A nanobody against a Pseudomonadota phosphatase

The target is a phosphatase from Pseudomonadota, and the sequence used may be one domain of it. The binder is a nanobody (VHH) of 124 residues. Residues are numbered sequentially along each chain, without an antibody numbering scheme.

Target sequence: MRKRWVHAAACSMVLAAAGFSSASVAQQEADLLNYVVASDRLHTSGQPDSEQLLALPDQGFDLVINLATPTSPNSIPDEGRLVTEGGASYVNIPVDWRAPTYEDFQFFSGILNQSSHDRVLVHCMLNYRASLFTFLYRTVHQGVAPEEAYEAVAAVWEPEDQWLEFGHMVLGRHGIDYRLP

Starting binder sequence: QVQLVESGGGSVQAGGSLRLSCAASGSISRFILLAWFRQAPGKGREGVAVIVGRRNYRDAVKGRFTISQDNAKNTLYLQMNSLKPEDTAMYYCAAADDGGTSNDIFDPANYDYWGQGTQVTVSS

Modelled complex:
């Protein structure tokens, strides 16, 4: 009498992992970490890996703005080279997680205001800084209603502490009366 | 200020399973890095699993260990299956709420908060 052993049931573990990874609508389109489409021009994510960085120009990105620091745990040391080899422009504005500044926002806005780039990826470590900076830019410089612009932040995280203070400081300097949730 | 406390360690035979828990005294959702490290006698702390948006594993534990978090319970977990004698170590929960100082997610230098550890012993 032959004992029959069923093949390994790896399918069930794959399905469970897939179920948890599908929380964000935007994540599926680019397979970028915590990916969000804030507008046709402005896309946000967490840190892309090396293969994703090389592929960004084929996905229509012509500018990458990295708001993480060079010592960020998931940073790619050669990111600038990989992006430019792929055919896009690269800017790093290292925003300190503990102490974002108005000058960080001014530099970010200056790049976007003077740029003719059609599709921009703004990223950091987890899309926390990137989503918030993009919200502030759209509200302050593009006239988007804060409630509408904030949807892209809410898809990723709930800012607390210094990030609430920073968001309100930037909006307040520009005469925008909006309280982040 | 955040306190991390591990539990669930113990002794098992090779091939067995254990589930480690790490209870945080405050909100775990504020951390941008959550990790399990281990330290065998006479060796340095070695990162084995990290959450930084996604779950990341050292090659030696891929497919056997699963890191997860429950934000409502402020708890980090490590499910360890198919345990080997080489997995014998003190296991530590670690966390960070800043952007880190090293571009290696398994580098202990990136973690500011540490538990006191729980022993895992795997006999052959």
């Amino acid at each position: 009498m032959r004992k029959r052993w069923v093949h390994a049931a790896a399918c069930s573990m794959v399905l469970a992992a897939a179920g948890f990874s599908s929380a964000s609508v935007a994540q599926q389109e680019a397979d970028l970490l915590n990916y969000v489409v804030a507008s046709d021009r402005l896309h946000t994510s967490g840190q892309p890996d090396s293969e994703q960085l090389l592929a960004l120009p084929d996905q229509g990105f012509d500018l990458v703005i990295n708001l993480a620091t060079p010592t960020s745990p998931n940073s790619i040391p050669d990111e600038g080279r990989l992006v430019t080899e792929g055919g896009a422009s690269y800017v790093n504005i290292p925003v300190d997680w503990r102490a974002p500044t108005y000058e960080d926002f001014q530099f970010f806005s200056g790049i976007l205001n003077q740029s003719s780039h059609d599709r921009v990826l703004v990223h950091c470590m987890l899309n926390y800084r990137a989503s918030l900076f993009t919200f502030l830019y759209r509200t302050v410089h593009q006239g988007v209603a804060p409630e509408e612009a904030y949807e892209a932040v809410a898809a990723v995280w709930e800012p607390e502490d210094q990030w609430l203070e920073f968001g309100h400081m930037v909006l307040g300097r520009h005469g925008i009366d909006y309280r982040l949730p | 200020q955040v306190q991390l406390v591990e539990s669930g360690g113990g002794s098992v035979q090779a091939g067995g399973s254990l589930r480690l828990s790490c209870a945080a005294s405050g909100s775990i959702s504020r951390f941008i890095l959550l990790a399990w490290f281990r330290q065998a006698p006479g060796k340095g702390r070695e990162g084995v699993a990290v959450i930084v948006g996604r779950r990341n594993y050292r090659d030696a534990v891929k497919g056997r260990f699963t890191i997860s978090q429950d934000n409502a319970k402020n708890t980090l977990y490590l499910q360890m299956n198919s345990l080997k004698p080489e997995d014998t170590a003190m296991y530590y929960c670690a966390a960070a709420d800043d952007g880190g100082t090293s571009n290696d997610i398994f580098d202990p230098a990136n973690y500011d908060y540490w538990g006191q550890g729980t022993q895992v012993t795997v006999s052959s």

The site on the target is made mostly of loops. One stretch runs from Pro70 to Pro77 and includes Thr71, Ser72, Pro73 and Asn74. Other loops supply Trp97, Arg98, Met125 and Leu126, while helices contribute Asp31, Tyr128 and Arg129.

All structures and binding effects described here are computed, not measured. Each step mutates the parent sequence, meaning the best design up to that point, and is compared with it. Mutations are always in the binder.

Step 1. Leu33Ile in CDR1, together with Gly99Lys and Gly100Thr in CDR3, is predicted to diminish binding sharply. The binder's Leu33 rests against the target's Pro73 and Met125, whereas isoleucine here reaches only Pro73. Gly99 lies lightly against the target, and the lysine that replaces it finds no lasting partner. Threonine at 100 touches the target's Thr71 but lacks the backbone hydrogen bond that glycine makes to it. Elsewhere, the binder's Ile32, Asp97 and Asp98 lose contacts with the target's Tyr128, Trp97 and Arg98, respectively. Larger side chains in place of two adjacent glycines may distort CDR3, but the loss cannot be assigned to any one mutation. The parent sequence is kept.

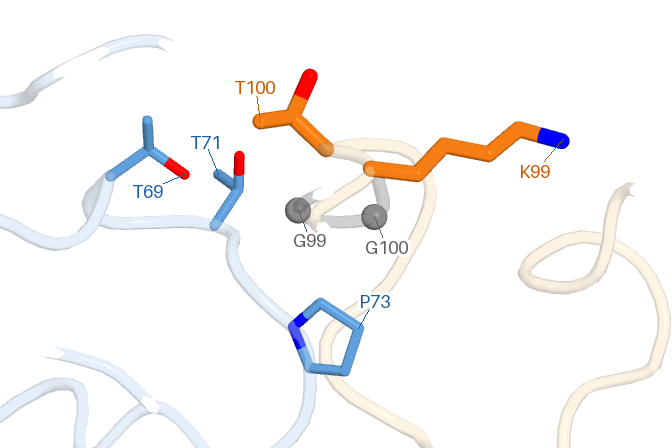
Gly100Thr and Gly99Lys near the target's Thr69, Thr71 and Pro73, with old side chains in gray, new ones in orange and target residues in blue. In every panel, a dashed line is a polar contact in that particular model; only those that persist from model to model count as bonds in the text.

Step 2. Leu33His, in CDR1, is expected to enhance affinity. Histidine sits against the target's Pro73 and Met125 just as leucine does, offering them a flat, more polar ring. The binder's Thr101 gains a backbone-to-backbone hydrogen bond with the target's Thr71, while Ile32 loses touch with the target's Leu126 and Asp98 no longer packs against the target's Arg98. With unchanged partners at position 33 and a mixed exchange elsewhere, the contacts do not clearly explain the gain. This variant becomes the parent sequence.

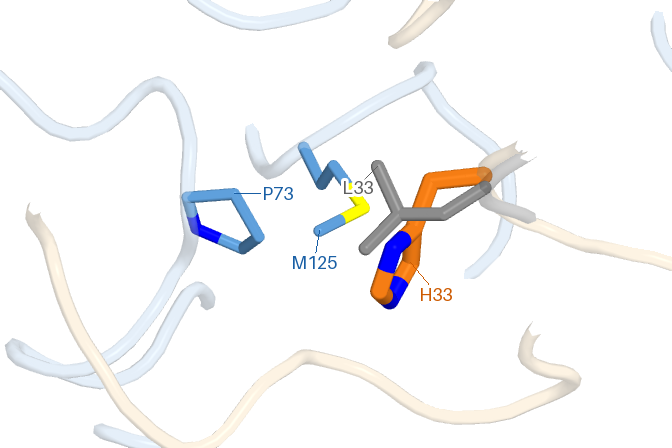
Leu33His beside the target's Pro73 and Met125.

Step 3. Gly100Leu, in CDR3, is predicted to diminish binding greatly. In the parent sequence, the backbone of Gly100 hydrogen-bonds to the target's Thr71. With leucine, the binder can no longer be placed reliably on the target, so there are no new contacts to read. Glycine allows a close approach and backbone angles that other residues find costly, and either property could matter here. Gly100 stays.

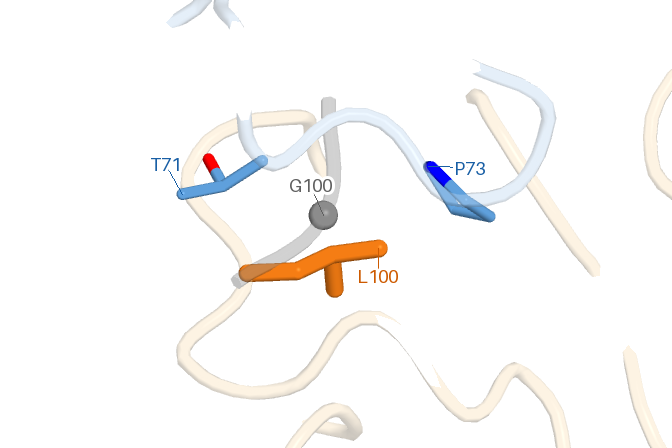
Gly100Leu with the target's Thr71 and Pro73.

Step 4. A large drop in affinity is expected from Asp98Trp, in CDR3. The binder's aspartate forms a salt bridge with the target's Arg98, and tryptophan can lie against that arginine but cannot balance its charge. The binder's Thr101 also loses its backbone bond to the target's Thr71, and Ile32 trades the target's Tyr128 for Leu126. The added aromatic surface seems a poor exchange for the charge pair and the original fit of the loop. The mutation is dropped.

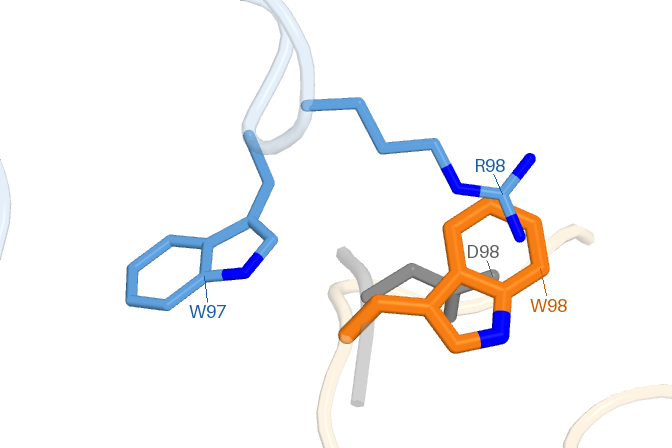
Asp98Trp next to the target's Trp97 and Arg98.

Step 5. Ser102Val, Ile105Val and Asn110Val, all in CDR3, are together predicted to diminish binding severely. In the parent sequence, Ser102 pairs its backbone with that of the target's Thr71, and both Ile105 and Asn110 lean on the target's Pro73. The variant has no dependable modelled position on the target. Valine adds a branch near the backbone at 102, shortens the side chain at 105 and removes a polar amide at 110, and this step cannot separate those effects. None of the three is carried forward.

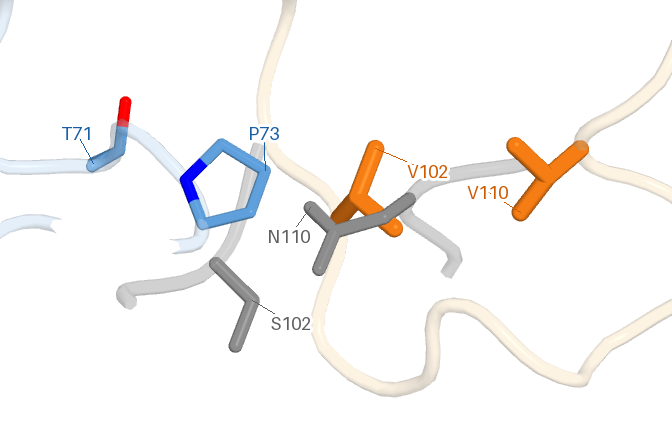
Ser102Val and Asn110Val with the target's Thr71 and Pro73.

Step 6. Ser102Leu on its own is expected to reduce affinity greatly. The binder's Ser102 contacts the target's Thr71 through the backbone, which leucine could in principle also do, yet the modelled complex becomes too uncertain to interpret. A residue that binds through its backbone can evidently still be sensitive to its side chain, perhaps because serine helps set the shape of the loop. The parent sequence is unchanged.

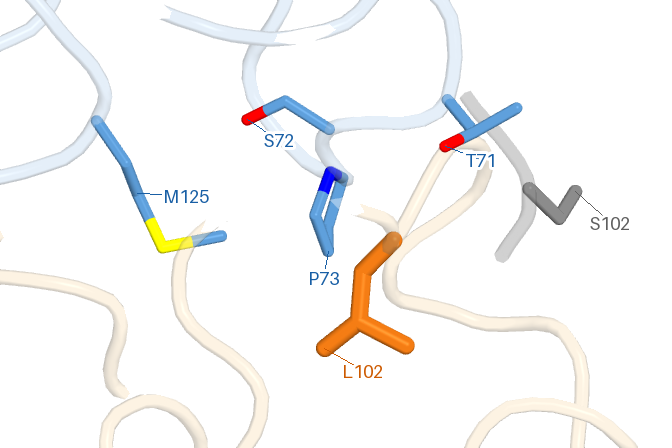
Ser102Leu, laid onto the earlier design's pose, with the target's Thr71, Ser72, Pro73 and Met125.

Step 7. Asp97Tyr, in CDR3, is predicted to diminish binding by a wide margin. In the parent sequence, the binder's Asp97 makes a backbone hydrogen bond to the target's Trp97 and a salt bridge with the target's Arg98. Tyrosine removes the charge and adds a large ring, and no trustworthy arrangement of the complex emerges. As in step 4, the result suggests that this part of the target prefers a compact acidic partner to an aromatic one. Asp97 is retained.

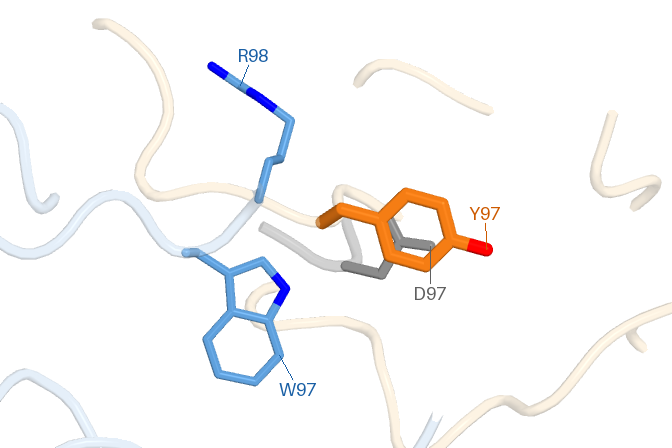
Asp97Tyr beside the target's Trp97 and Arg98.

Step 8. With Arg54Thr, in CDR2, affinity is expected to be much reduced. The binder's Arg54 hydrogen-bonds to the backbone of the target's Asp31 and lies against the target's Leu33. Arginine suits both jobs, since it has a long hydrocarbon stem that ends in hydrogen-bond donors. Threonine is probably too short to do the same, although the variant's placement is too uncertain to show this directly. The parent sequence keeps its arginine.

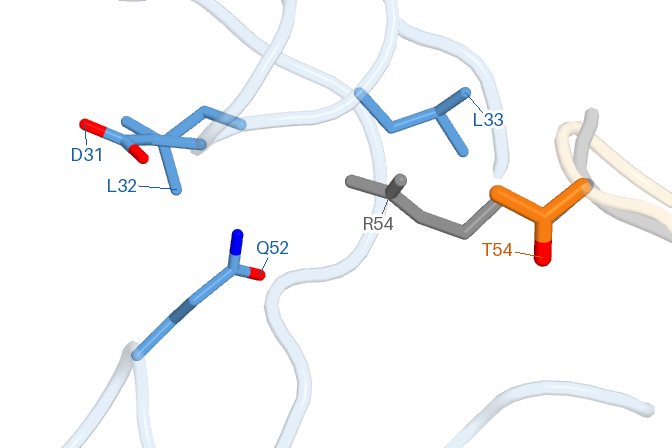
Arg54Thr, laid onto the earlier design's pose, with the target's Asp31, Leu32, Leu33 and Gln52.

Step 9. Ile32Met, in CDR1, is predicted to boost binding. The binder's isoleucine nestles against the target's Trp97, Met125 and Tyr128, and methionine keeps those contacts while also reaching Leu126. These target residues form a largely hydrophobic patch. A nonpolar side chain without isoleucine's branch next to the backbone may settle into it more fully. Met32 joins His33 in the new parent sequence.

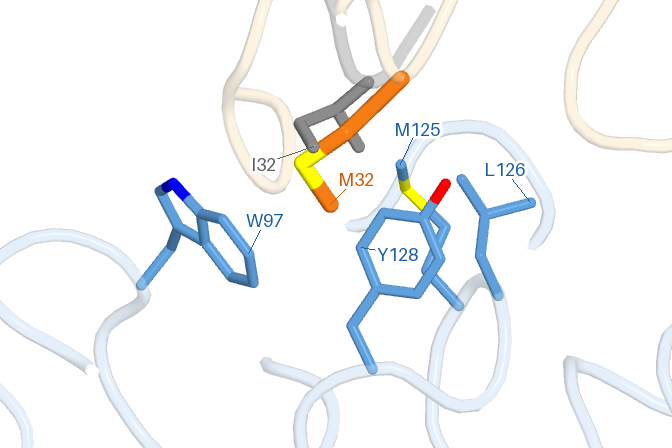
Ile32Met among the target's Trp97, Met125, Leu126 and Tyr128.

Step 10. Gly99Ser, in CDR3, is expected to leave affinity about the same. The binder's Gly99 only grazes its surroundings, which include the target's Thr71, Pro73, Trp97, Met125 and Arg129. Serine makes a firmer contact with Trp97, but the binder's neighbouring Gly100 and Thr101 both lose their backbone hydrogen bonds to the target's Thr71. The gain and the losses may roughly cancel. The parent sequence remains as it is.

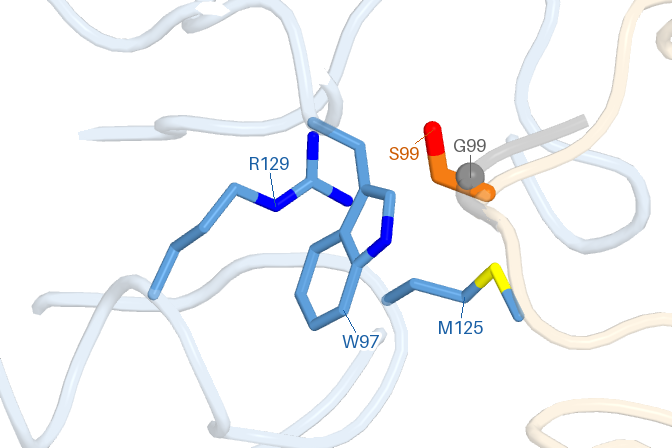
Gly99Ser with the target's Trp97, Met125 and Arg129.

Step 11. Ser102Gln is predicted to diminish binding heavily. In place of the parent sequence's backbone pairing between Ser102 and the target's Thr71, there is again no reliable model of the interface. Glutamine is polar, so hydrophobicity alone is unlikely to account for the earlier result with leucine. Both are larger than serine and lack its hydroxyl, and either difference could unsettle this part of CDR3. Ser102 stays.

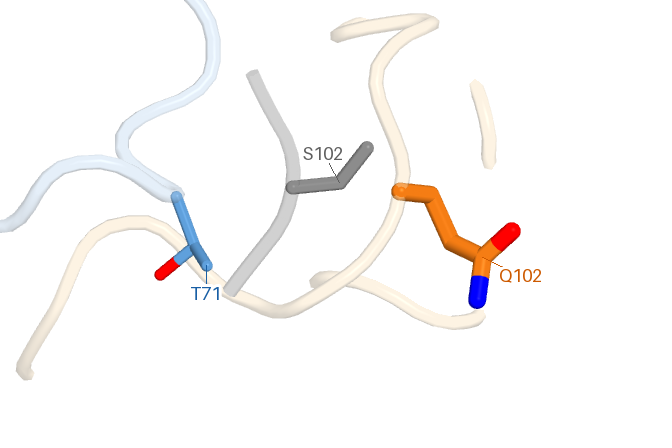
Ser102Gln near the target's Thr71.

Step 12. The CDR3 combination of Asp98Leu, Gly99His and Ser102Gly is expected to reduce affinity steeply. Leucine removes the charge that pairs with the target's Arg98, histidine puts a ring where glycine lies close to the target, and glycine at 102 loosens a segment that bonds to the target's Thr71. The binder's position on the target becomes uncertain. Any of these mutations could be responsible, so the step does not show whether glycine alone would be tolerated at 102. All three are discarded.

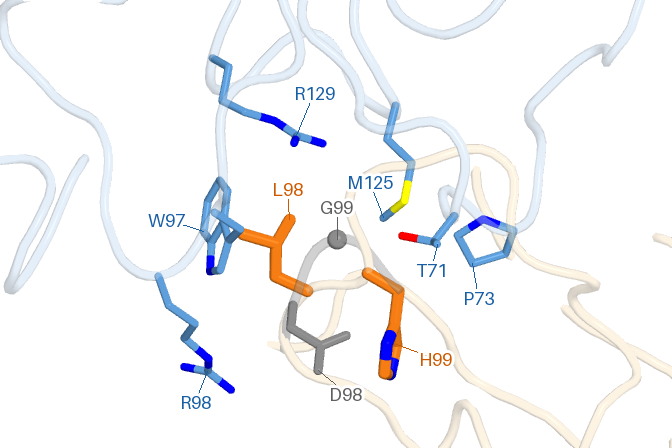
Gly99His and Asp98Leu, laid onto the earlier design's pose, with the target's Thr71, Pro73, Trp97, Arg98, Met125 and Arg129.

Step 13. Arg30Lys, in CDR1, is predicted to have no appreciable effect on binding. Neither the arginine nor the lysine holds a persistent contact with the target in this background. The mutation also preserves a long, positively charged side chain, so little changes chemically. The parent sequence keeps Arg30.

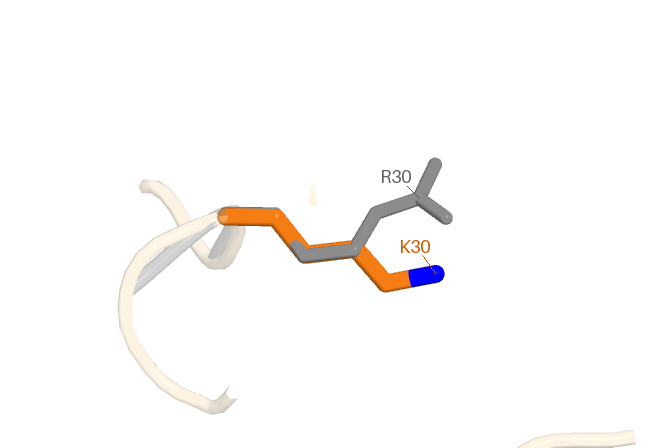
Arg30Lys, with no target residue close enough to be drawn.

Step 14. Affinity is expected to be essentially unchanged by Arg58Ala, in CDR2. This removes both a charge and most of a side chain, but position 58 has no stable contact with the target before or after. The contrast with Arg54 in the same CDR suggests that an arginine's value here comes from the specific contacts it makes, more than from its share of the overall charge. The mutation is not adopted.

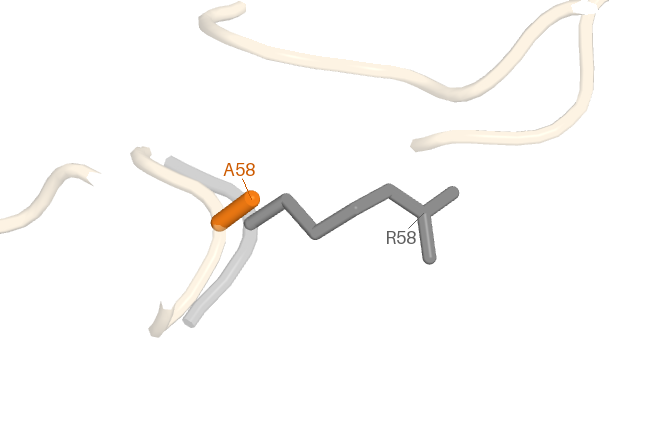
Arg58Ala, with no target residue near enough to appear.

Step 15. Asp98Trp, now made in the parent sequence that carries Met32, is predicted to diminish binding. The tryptophan lies against both Trp97 and Arg98 of the target. As in step 4, however, the salt bridge to Arg98 disappears, along with the backbone bond between the binder's Thr101 and the target's Thr71. The penalty is smaller this time, possibly because of the extra packing, but aspartate is favored in both backgrounds and is kept.

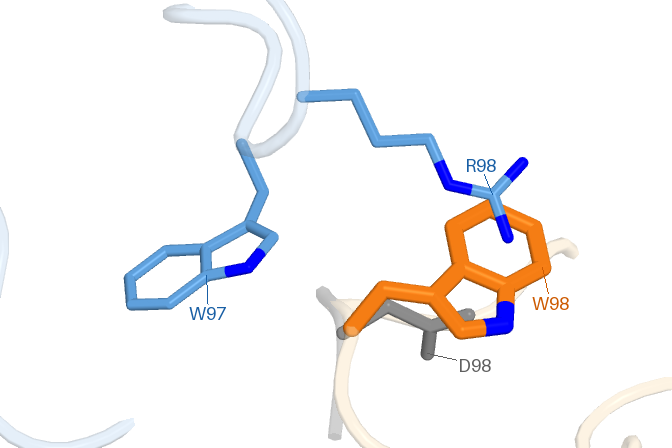
Asp98Trp with the target's Trp97 and Arg98.

Step 16. Met32Leu and His33Ile in CDR1, together with Gly99Ser in CDR3, are expected to enhance affinity. Leucine keeps methionine's contacts with the target's Trp97, Met125, Leu126 and Tyr128. His33 touches only the target's Met125 in this parent sequence, whereas isoleucine spans Met125 and Pro73. Ser99 replaces glycine's glancing contacts by packing against the target's Arg98 and hydrogen-bonding to it. Nearby, the binder's Asp98 gains packing and a hydrogen bond with the target's Ser72, and Asp97 exchanges its backbone bond to the target's Trp97 for packing against it. The bond from the binder's Thr101 to the target's Thr71 is lost. Gly99Ser alone is neutral in step 10, and Ile33 belongs to an unfavorable combination in step 1, so their effects may depend on their neighbours and no single mutation can take the credit. All three enter the parent sequence.

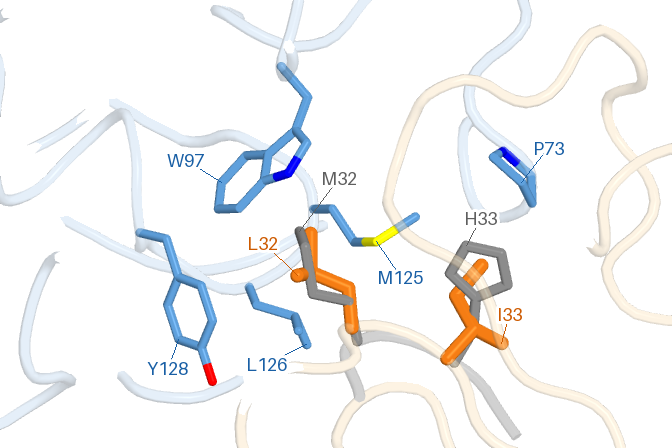
Met32Leu and His33Ile with the target's Pro73, Trp97, Met125, Leu126 and Tyr128.

Step 17. Gly100Ala, in CDR3, is predicted to diminish binding. Locally the mutation looks harmless, since alanine keeps the backbone hydrogen bond to the target's Thr71 and adds contact with Pro73. Further along the loop, however, the binder's Asn103 loses its hydrogen bonds to the target's Ser75 and to the backbones of Pro70 and Ser72, and rests against Thr71 instead. Even a methyl group appears to shift the loop, which agrees with the results for leucine and, less directly, threonine at this position. Gly100 is retained.

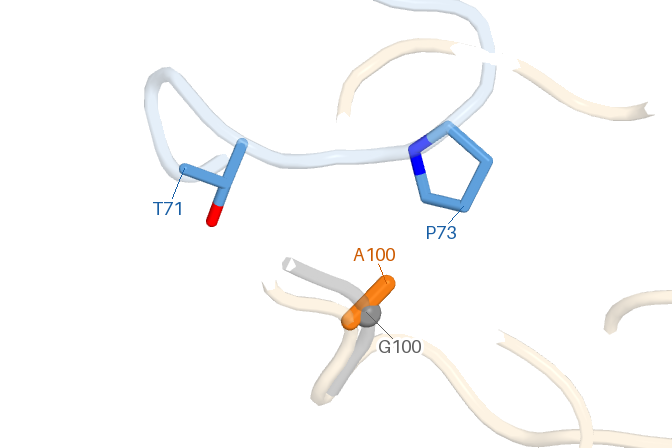
Gly100Ala beside the target's Thr71 and Pro73.

Step 18. Val52Asn, in CDR2, is expected to reduce affinity. The binder's valine sits against the target's Asn74 and Met125. Asparagine keeps touch with Asn74 and forms hydrogen bonds to it, but leaves Met125, and the binder's Asp104 loses its backbone pairing with the target's Pro73. The new hydrogen bonds probably do little more than replace bonds to water, which would not make up for the lost nonpolar contact and backbone pairing. The parent sequence stands.

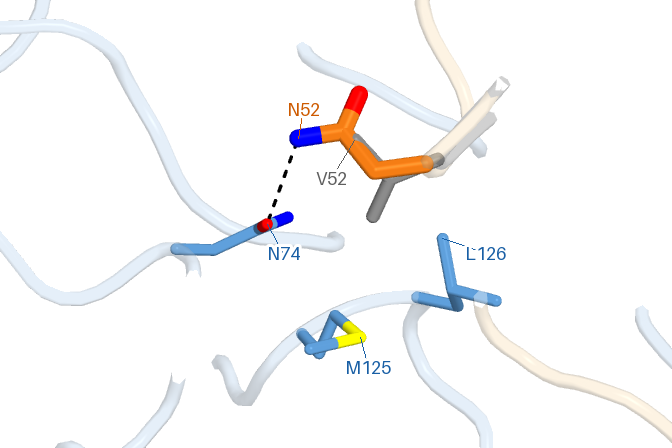
Val52Asn with the target's Asn74, Met125 and Leu126.

The best design overall is the one from step 16. It differs from the start by Ile32Leu, Leu33Ile and Gly99Ser, is predicted to bind far better, and has a confidently modelled interface.

Final binder sequence: QVQLVESGGGSVQAGGSLRLSCAASGSISRFLILAWFRQAPGKGREGVAVIVGRRNYRDAVKGRFTISQDNAKNTLYLQMNSLKPEDTAMYYCAAADDSGTSNDIFDPANYDYWGQGTQVTVSS

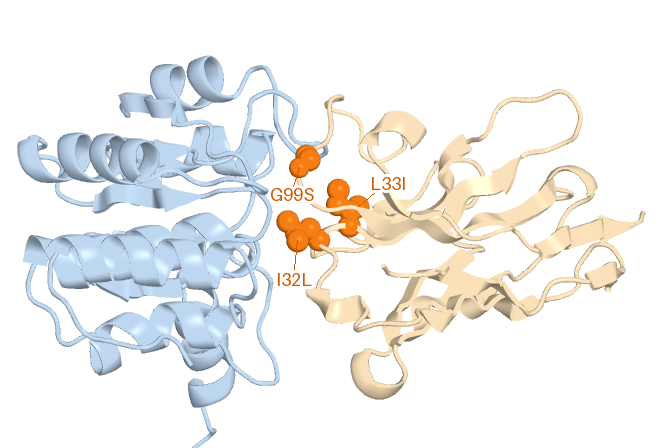
The whole final complex, with the target in pale blue, the binder in pale orange and the side chains that differ from the start as orange spheres.

The predictions favor a binder that covers the target's hydrophobic patch with medium-sized nonpolar side chains. Leucine or methionine at binder position 32 reaches the target's Trp97, Met125, Leu126 and Tyr128. Position 33 covers the target's Pro73 and Met125, with isoleucine in the best design, although histidine also serves. Position 52 does better with valine against the target's Met125 than with asparagine, and position 54 favors a long arginine that reaches the target's Asp31 and Leu33.

Facing the target's arginines, the predictions favor acidic residues in CDR3. In the final model the binder's Asp97 and Asp112 pair with the target's Arg98, Asp98 pairs with the target's Arg129, and the small Ser99 adds a hydrogen bond to Arg98. Along the target's loop from Pro70 to Pro77, the preference is for glycine at binder position 100 and serine at 102, even though Ser102 has no steady target contact in the final model. That model also has the binder's Asn103 and Asp104 hydrogen-bonding to this loop, Ile105 and Asn110 resting on the target's Pro73, and Arg30 forming a salt bridge with the target's Glu160, though the separate value of these contacts is untested.

The changes to avoid, by these predictions, are aromatic replacements for the binder's aspartates at 97 and 98, any added side chain at 100, larger residues at 102, a polar amide at 52 and a short residue at 54. A mutation that adds a contact of its own can still lower predicted affinity when it costs CDR3 its hydrogen bonds elsewhere.